# Side-chain changes in a minibinder for a transporter-associated domain

An asparagine in a loop stood out at this binding site: although polar, it was flanked in the starting model by leucine and methionine side chains of the binder. It belonged to the target, a transporter-associated domain-containing protein from Enterobacterales.

Target sequence: MSPSLSEEVLQQSGGTILVDGTTNIRELNKAFDWALPADGSQTVNGMVLEELGDIPSLNVQVQIGKYNFEVLSMNDNVIKQVRVTPD

Starting binder sequence: SEFEREKAKFDKEMEEGDEEFEKKLKELYEAAFKEALKKAKAAGQKMVREPKSLSEILDDEEAREEMRGLLRRHKRRMRRINRQWEAYKKAQQ

In silico complex, binder last:
Amino acid sequence: MSPSLSEEVLQQSGGTILVDGTTNIRELNKAFDWALPADGSQTVNGMVLEELGDIPSLNVQVQIGKYNFEVLSMNDNVIKQVRVTPD
Amino acid sequence: SEFEREKAKFDKEMEEGDEEFEKKLKELYEAAFKEALKKAKAAGQKMVREPKSLSEILDDEEAREEMRGLLRRHKRRMRRINRQWEAYKKAQQ
């Protein structure tokens, strides 16, 4: 995993990872061999918001690809961190 | 090369799209926060803590529709930029 991605991603047990909202989706896909949609926003924040399509509350969960995304923190209406759990 | 210039243009347009989106998210939050503060002051109330997202400070449908509109427009913009780039790449084959 590249040094820049390692600052934005924290792996946890059971395949769960914590991901910063600023994390680039294409880099995430490459690092973990994932197939998250990369035809829209470049960041996890944008991807999750696009999928929700509405104002998120904290701890809202959305399924994207084979993974569950839970919003852990936000600032100024921007997602700052999510928990990603395998389905 | 032309490919490198077109990729740089694509990358820049995608970056600008996300930057404008985040700017508008923050602007919507700031406007909603100011309105919530004004309502609390008028009611003689204080906010216990600074809210972290729009969902904590707005409960009216107008603000929710404004957010939904922003999300729809951002989605359309980013997908349009991506489609233009994909079409360019296909035309180069």

The 93-residue minibinder met the target with two helices and the loop between them. Besides that asparagine, Asn77, the target offered hydrophobic side chains (Leu49, Ile55, Met74, Val78), a polar loop from Asp39 to Thr43, and charged residues such as Arg26 and Asp54. All structures and binding effects here were computed, so experiments might show something different. Each mutant was made from, and compared with, the best design so far, called the current lead.

## E15Q+A63D

Binder Glu15, in helix 1, only grazed target Gln42, and Ala63, in helix 2, only grazed target Ile55. The binder bearing E15Q+A63D was predicted to engage the target about as tightly as the starting design, which remained the lead. Gln15 kept its marginal contact, and Asp63 had no steady partner. Both positions were probably too peripheral for their charge to matter much.

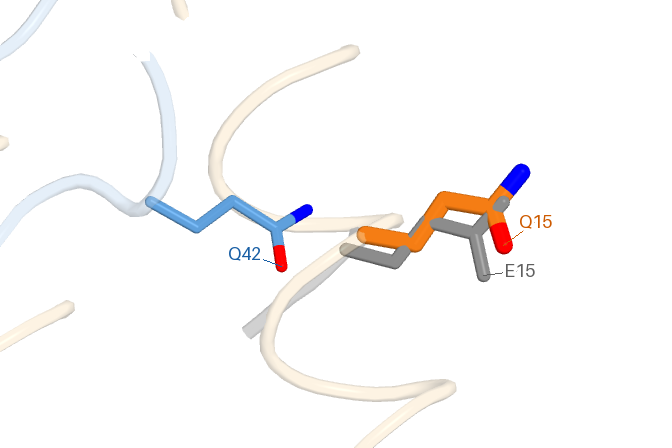
E15Q beside target Gln42, with the old side chain in gray, the new one in orange and target residues in blue. Here and below, any dashes link polar atoms that lie close in one sampled model; a bond that most other predictions lack is treated as absent in the text.

## D18F+R79L

Binder Asp18, in helix 1, hydrogen-bonded to target Ser41 and the backbone of Gln42, while Arg79, in helix 2, formed a salt bridge with target Asp39. With D18F+R79L introduced, predicted affinity fell sharply, and the binder could not be placed reliably. Hydrocarbon side chains cannot make those polar bonds, which may explain the loss, but neither change was tested separately.

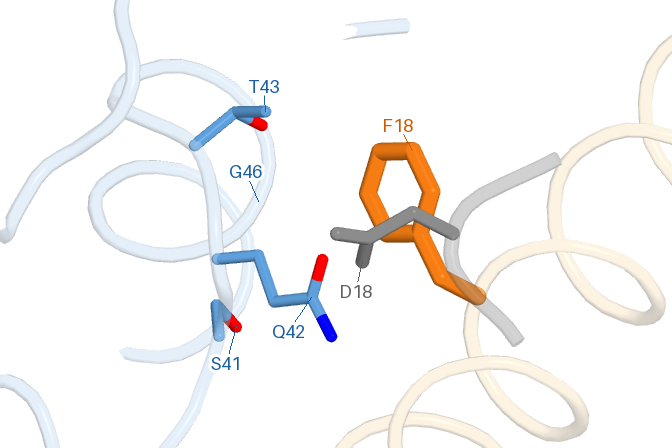
D18F with target Ser41, Gln42, Thr43 and Gly46.

## L54R+K75R

Leu54, in the binder's loop, rested against target Ile55 and Asn77, and Lys75, in helix 2, brushed target Glu50. In the presence of L54R+K75R, modelled binding appeared greatly diminished. Arg54 hydrogen-bonded to target Asn77 and the Pro56 backbone and lay against Met74, while Arg75 stayed marginal. Binder Leu58 gained contact with target Ile55, and binder Ser53 lost target Met74. The new hydrogen bonds perhaps failed to repay the cost of putting a charge on a hydrophobic patch.

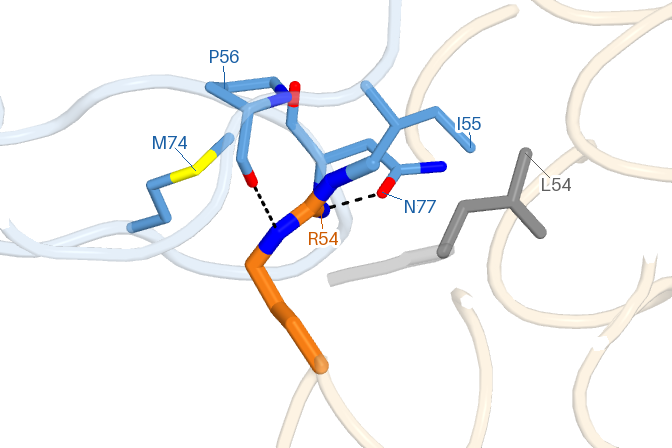
L54R near target Ile55, Pro56, Met74 and Asn77, with the old binder laid onto the new pose.

## M14Q+A87E

Binder Met14, in helix 1, leaned on target Gln42, while Ala87, in helix 2, had no lasting contact. For M14Q+A87E, binding was expected to increase, and this mutant became the current lead. Gln14 kept the Gln42 contact and added a hydrogen bond to target Arg26, whereas Glu87 found no partner. An amide plausibly suited this polar corner better than a thioether, although a contribution from Glu87 could not be excluded.

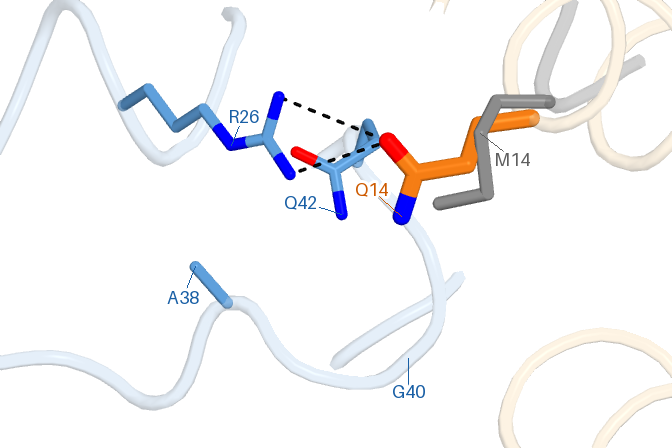
M14Q with target Arg26, Ala38, Gly40 and Gln42.

## K26Q+L71Q

Binder Lys26, in helix 1, lay across target Asp76 and Val78, and Leu71, in helix 2, touched target Leu49, Gly53 and Asp54. Versus the current lead, K26Q+L71Q was predicted to bind far worse. No dependable arrangement of the complex emerged. Losing a positive charge near an aspartate, or placing an amide against a leucine, could each have been responsible.

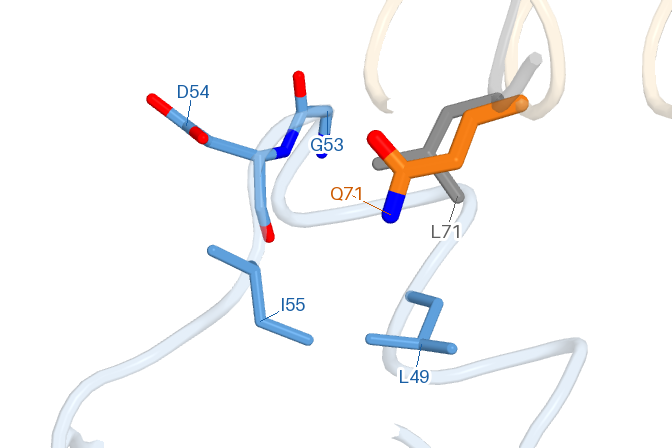
L71Q laid onto the earlier pose, with target Leu49, Gly53, Asp54 and Ile55.

## L25K

Binder Leu25, in helix 1, nestled against target Leu49 and Val78 and made a backbone hydrogen bond with Asn77. The binder bearing L25K was predicted to engage the target much less tightly than the current lead. Its position on the target was uncertain. Lysine's charged tip is costly to remove from water, so it probably fitted poorly among these hydrophobic neighbours.

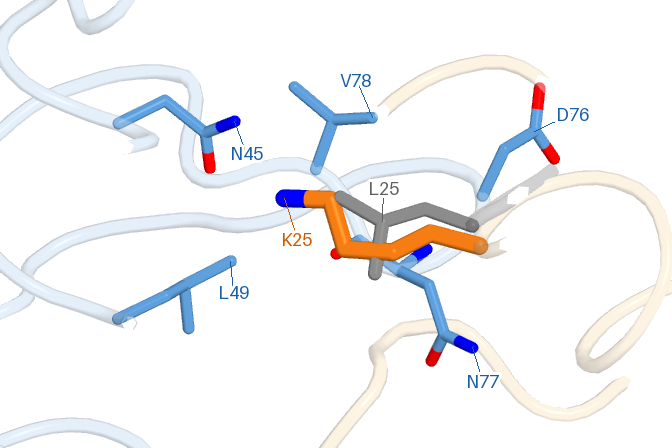
L25K laid onto the earlier pose, near target Leu49, Asn77 and Val78.

## L25N

Here binder Leu25, next to target Leu49 and Val78, gave way to a polar residue of similar shape. With L25N introduced, computed affinity fell. Asn25 hydrogen-bonded to target Asn77, including its backbone, but lacked leucine's packing. Binder Ser53 gained contact with target Asn77 and binder Arg79 a salt bridge with target Asp39, while binder Lys26 lost target Val78. Hydrophobic packing seemed worth more than the added polar bonds.

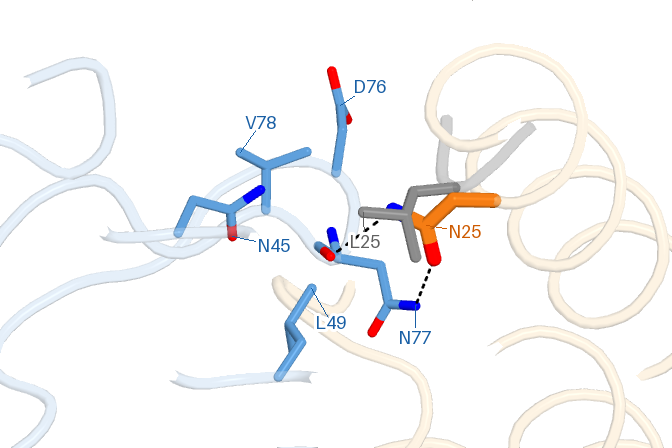
L25N with target Asn45, Leu49, Asp76, Asn77 and Val78.

## K52Y

Lys52, in the binder's loop, made backbone-to-backbone hydrogen bonds with target Asp76 and Asn77. In the presence of K52Y, predicted binding appeared severely diminished. Tyr52 merely skimmed the target from Met74 to Asn77, and those bonds were gone. A side chain can matter even when the backbone makes the contact, and the bulky ring may have pushed the loop out of alignment.

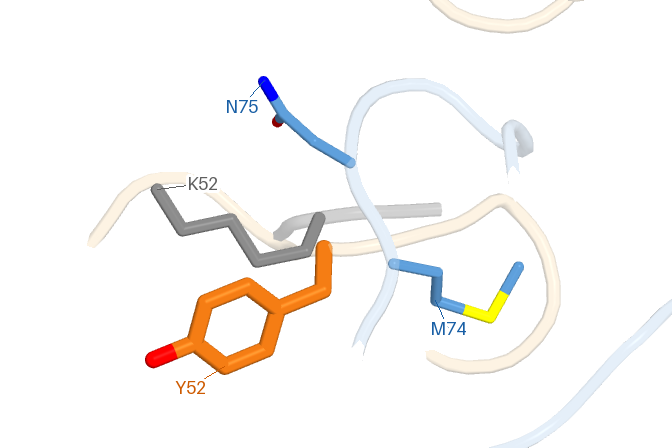
K52Y beside target Met74 and Asn75.

## L71K

Binder Leu71, which sat against target Leu49, Gly53 and Asp54, was now changed alone. For L71K, binding was expected to decrease steeply relative to the current lead. The model offered no trustworthy placement. Although target Asp54 carried a complementary charge, the position apparently needed a nonpolar side chain more than a possible salt bridge.

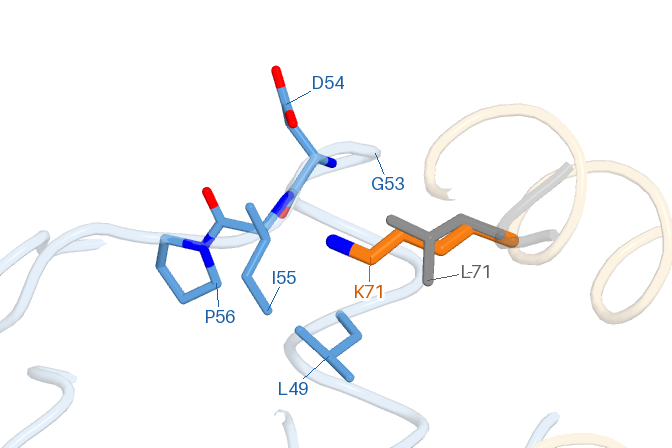
L71K laid onto the earlier pose, near target Leu49, Gly53 and Asp54.

## L25M

A flexible, unbranched hydrophobic residue replaced binder Leu25 where it met target Leu49 and Val78. Versus the current lead, L25M was computed to bind worse. Met25 kept the backbone bond with target Asn77 but packed against that residue in place of Leu49 and Val78. Binder Lys52 lost its backbone bond to Asn77, while binder Arg79 gained a salt bridge with target Asp39. Leucine's branched shape seemed to matter along with its hydrophobicity.

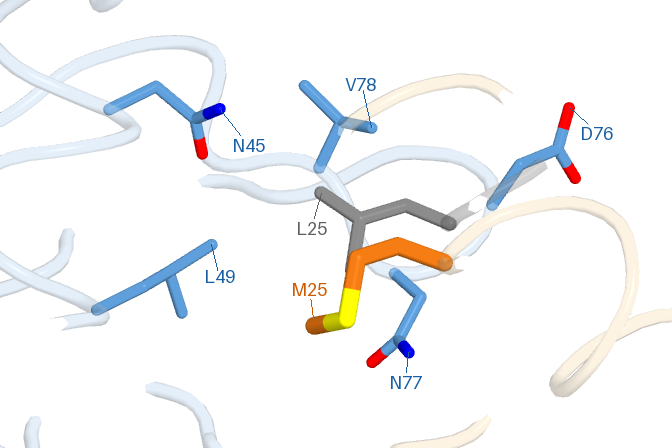
L25M with target Asn45, Leu49, Asp76, Asn77 and Val78.

## D11N+L25F

In binder helix 1, Asp11 had no steady partner, while Leu25 touched target Leu49, Asn77 and Val78. The binder bearing D11N+L25F was predicted to engage the target far less tightly than the current lead. No reliable complex was obtained. The aromatic ring may have crowded the site, but this pair could not separate that effect from the loss of Asp11.

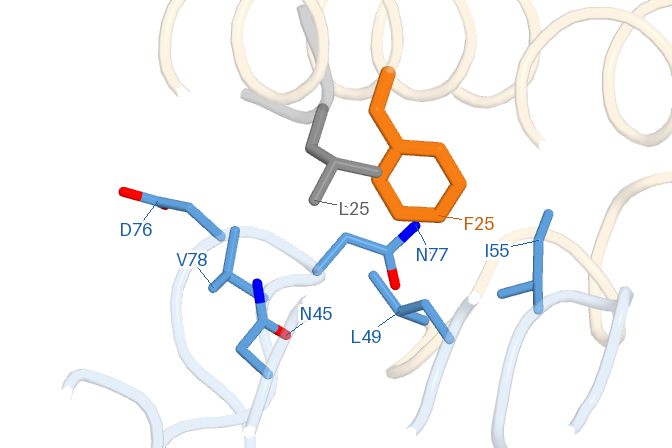
L25F near target Leu49, Ile55, Asn77 and Val78.

## K26R

Binder Lys26, lying against target Asp76 and Val78, was exchanged for another positive residue. With K26R introduced, predicted affinity fell a long way. The new arginine kept Val78 but lost Asp76. Binder Tyr29 and Lys52 lost contacts with target Asn77, and binder Asp18 stopped packing against target Ser41. Meanwhile, binder Arg79 paired with target Asp39, and binder Asn82 hydrogen-bonded to the Asp39 backbone and the target's own Arg26. Such scattered effects suggested that the broader guanidinium group had shifted the binder's seating.

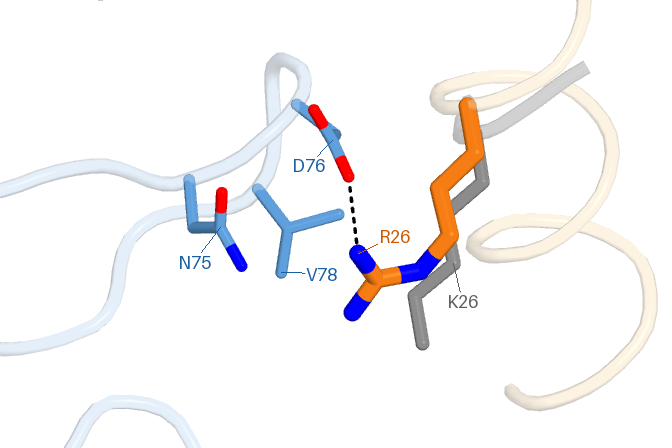
K26R with target Asn75, Asp76 and Val78.

## L28V+R68E

Binder Leu28, in helix 1, scarcely reached target Asn77, whereas Arg68, in helix 2, lay against target Asp54 in a salt bridge. In the presence of L28V+R68E, modelled binding appeared greatly diminished, and the binder's placement was unresolved. Turning attraction to Asp54 into repulsion was the likeliest cause, although valine, a poorer helix former than leucine, may have contributed.

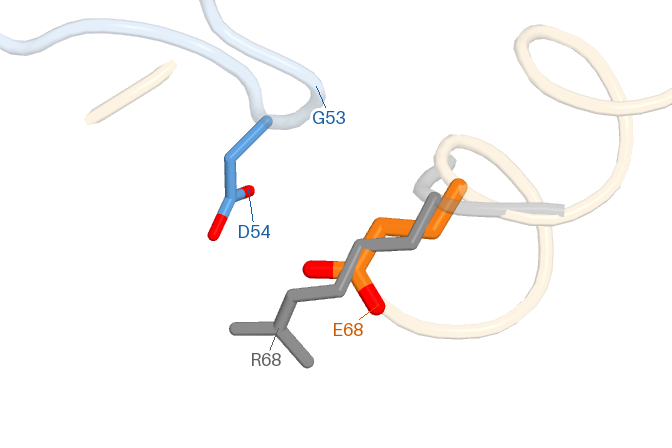
R68E laid onto the earlier pose, beside target Gly53 and Asp54.

## L25F

Phenylalanine again replaced binder Leu25 against target Leu49 and Val78, this time with binder Asp11 intact. For L25F alone, binding was expected to decrease sharply relative to the current lead. There was no convincing bound structure to inspect. This change was therefore enough to account for the D11N+L25F result, probably because the rigid ring was too large for the space.

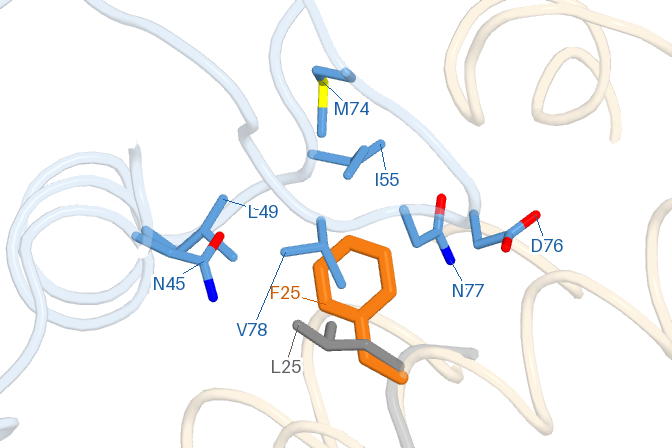
L25F laid onto the earlier pose, near target Leu49, Met74, Asn77 and Val78.

## K26S+K52R

Binder Lys26 rested on target Asp76 and Val78, and the backbone of binder Lys52 paired with that of target Asp76 and Asn77. Versus the current lead, K26S+K52R was predicted to bind far worse. The complex could not be modelled with confidence. Serine was probably too short to replace lysine's packing, and arginine may have disturbed the loop, but their shares remained unknown.

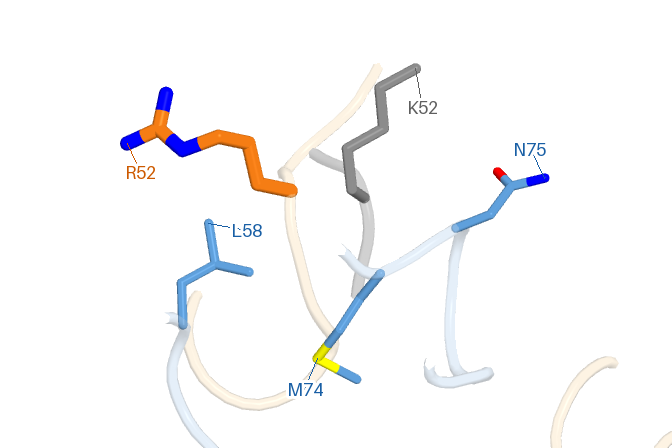
K52R with target Leu58, Met74 and Asn75.

## Y29F

Binder Tyr29, in helix 1, pressed against target Asp76 and Asn77, and the change removed only its hydroxyl. The binder bearing Y29F was predicted to engage the target more tightly, and it became the current lead, retaining M14Q+A87E. Phe29 kept the same partners, while binder His74 gained a hydrogen bond to target Ser41. The local contacts did not explain the gain, though the hydroxyl may have been partly buried without a good partner.

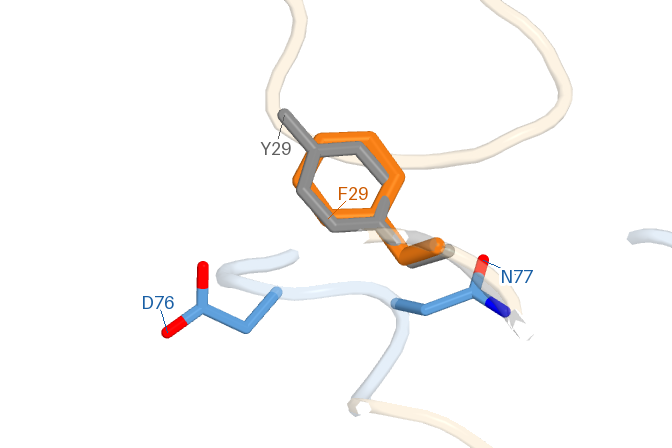
Y29F beside target Asp76 and Asn77.

## D18E+S55A

Binder Asp18 hydrogen-bonded to target Ser41 and the Gln42 backbone, and Ser55, in the binder's loop, to the backbone of target Pro56. With D18E+S55A introduced, predicted affinity held roughly steady, and the current lead stayed. Glu18 kept aspartate's hydrogen bonds and added one to target Thr43, while Ala55 touched target Ile55. Binder Ser53, Lys75 and Asn82 gained contacts with target Ile55, Glu50 and Arg26, respectively. Target Arg26 lost both a salt bridge with binder Asp11 and the nearby like charge of binder Lys7, and binder Gln14 left target Gln42. Gains and losses apparently cancelled.

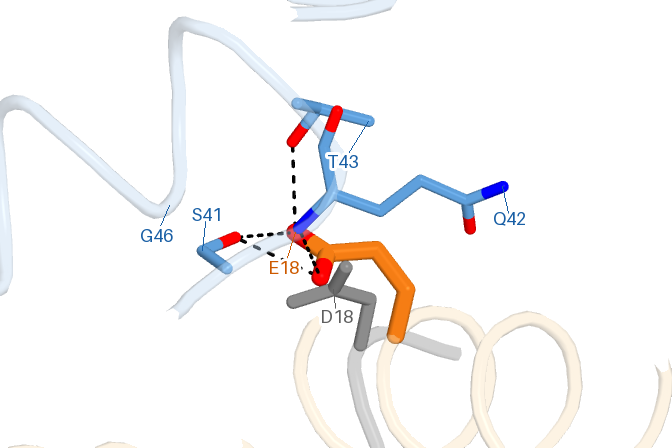
D18E with target Ser41, Gln42, Thr43 and Gly46.

## A8K+S55A

Binder Ala8, in helix 1, made no lasting contact, while Ser55 bonded to the backbone of target Pro56. In the presence of A8K+S55A, computed binding appeared essentially unaffected, and neither change was kept. Lys8 found no partner, and Ala55 only brushed target Ile55 and Pro56. Both positions seemed to contribute little.

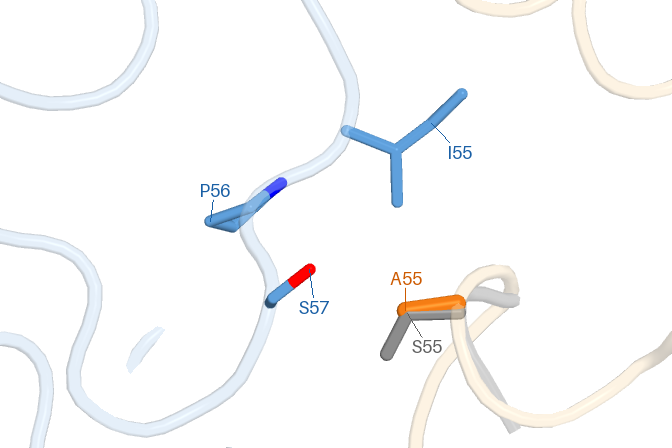
S55A with target Ile55, Pro56 and Ser57.

## S55A

On its own, S55A removed the hydroxyl of binder Ser55, the residue that hydrogen-bonded to the target's Pro56 backbone. Binding was expected to stay about level with the current lead, which was retained. Ala55 made only glancing contact with target Ile55, Pro56 and Ser57. The hydrogen bond thus looked dispensable, perhaps because water could replace it.

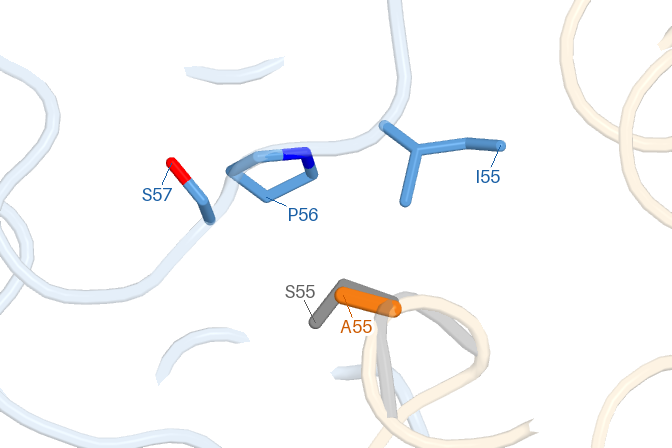
S55A beside target Ile55, Pro56 and Ser57.

## The resulting design: M14Q+Y29F+A87E

The best design overall carried M14Q+Y29F+A87E. It was predicted to bind far better than the starting design, and its interface was modelled with confidence.

Final binder sequence: SEFEREKAKFDKEQEEGDEEFEKKLKELFEAAFKEALKKAKAAGQKMVREPKSLSEILDDEEAREEMRGLLRRHKRRMRRINRQWEEYKKAQQ

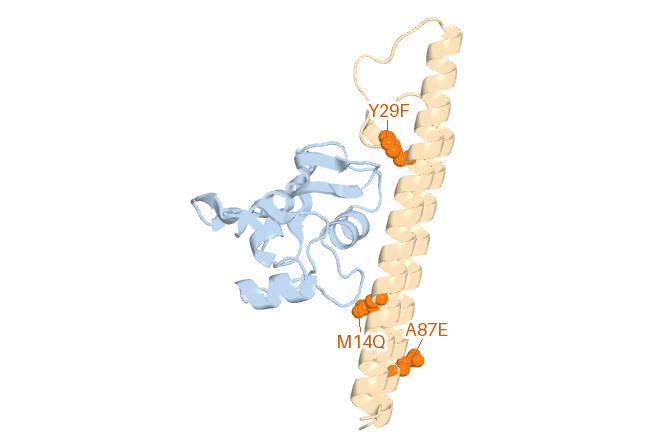
The whole final complex, with the target in pale blue, the binder in pale orange and the side chains of M14Q, Y29F and A87E as orange spheres.

## What this target wants from a binder

The predictions favored a close fit around target Asn77 and its hydrophobic neighbours. At binder position 25, leucine outperformed charged, polar, unbranched and aromatic replacements. They also favored binder Lys26 over even arginine, Lys52 with its backbone paired to target Asp76 and Asn77, and phenylalanine over tyrosine at position 29.

Along the target's Gly53 to Ile55 stretch, the predictions favored nonpolar Leu71 in the binder and, on the evidence of paired changes only, nonpolar Leu54 and positive Arg68. Near target Arg26, Ser41 and Gln42, they favored hydrogen-bonding side chains, again judging from pairs: glutamine at binder position 14, and aspartate or glutamate at 18. Binder positions 8, 15, 55 and 63 tolerated the changes tried.

The predictions argued against charges in hydrophobic contacts, extra bulk around the target's Asn77 loop, and probably a negative charge facing target Asp54. Extra hydrogen bonds did not rescue predicted binding in mutants that gave up leucine's packing.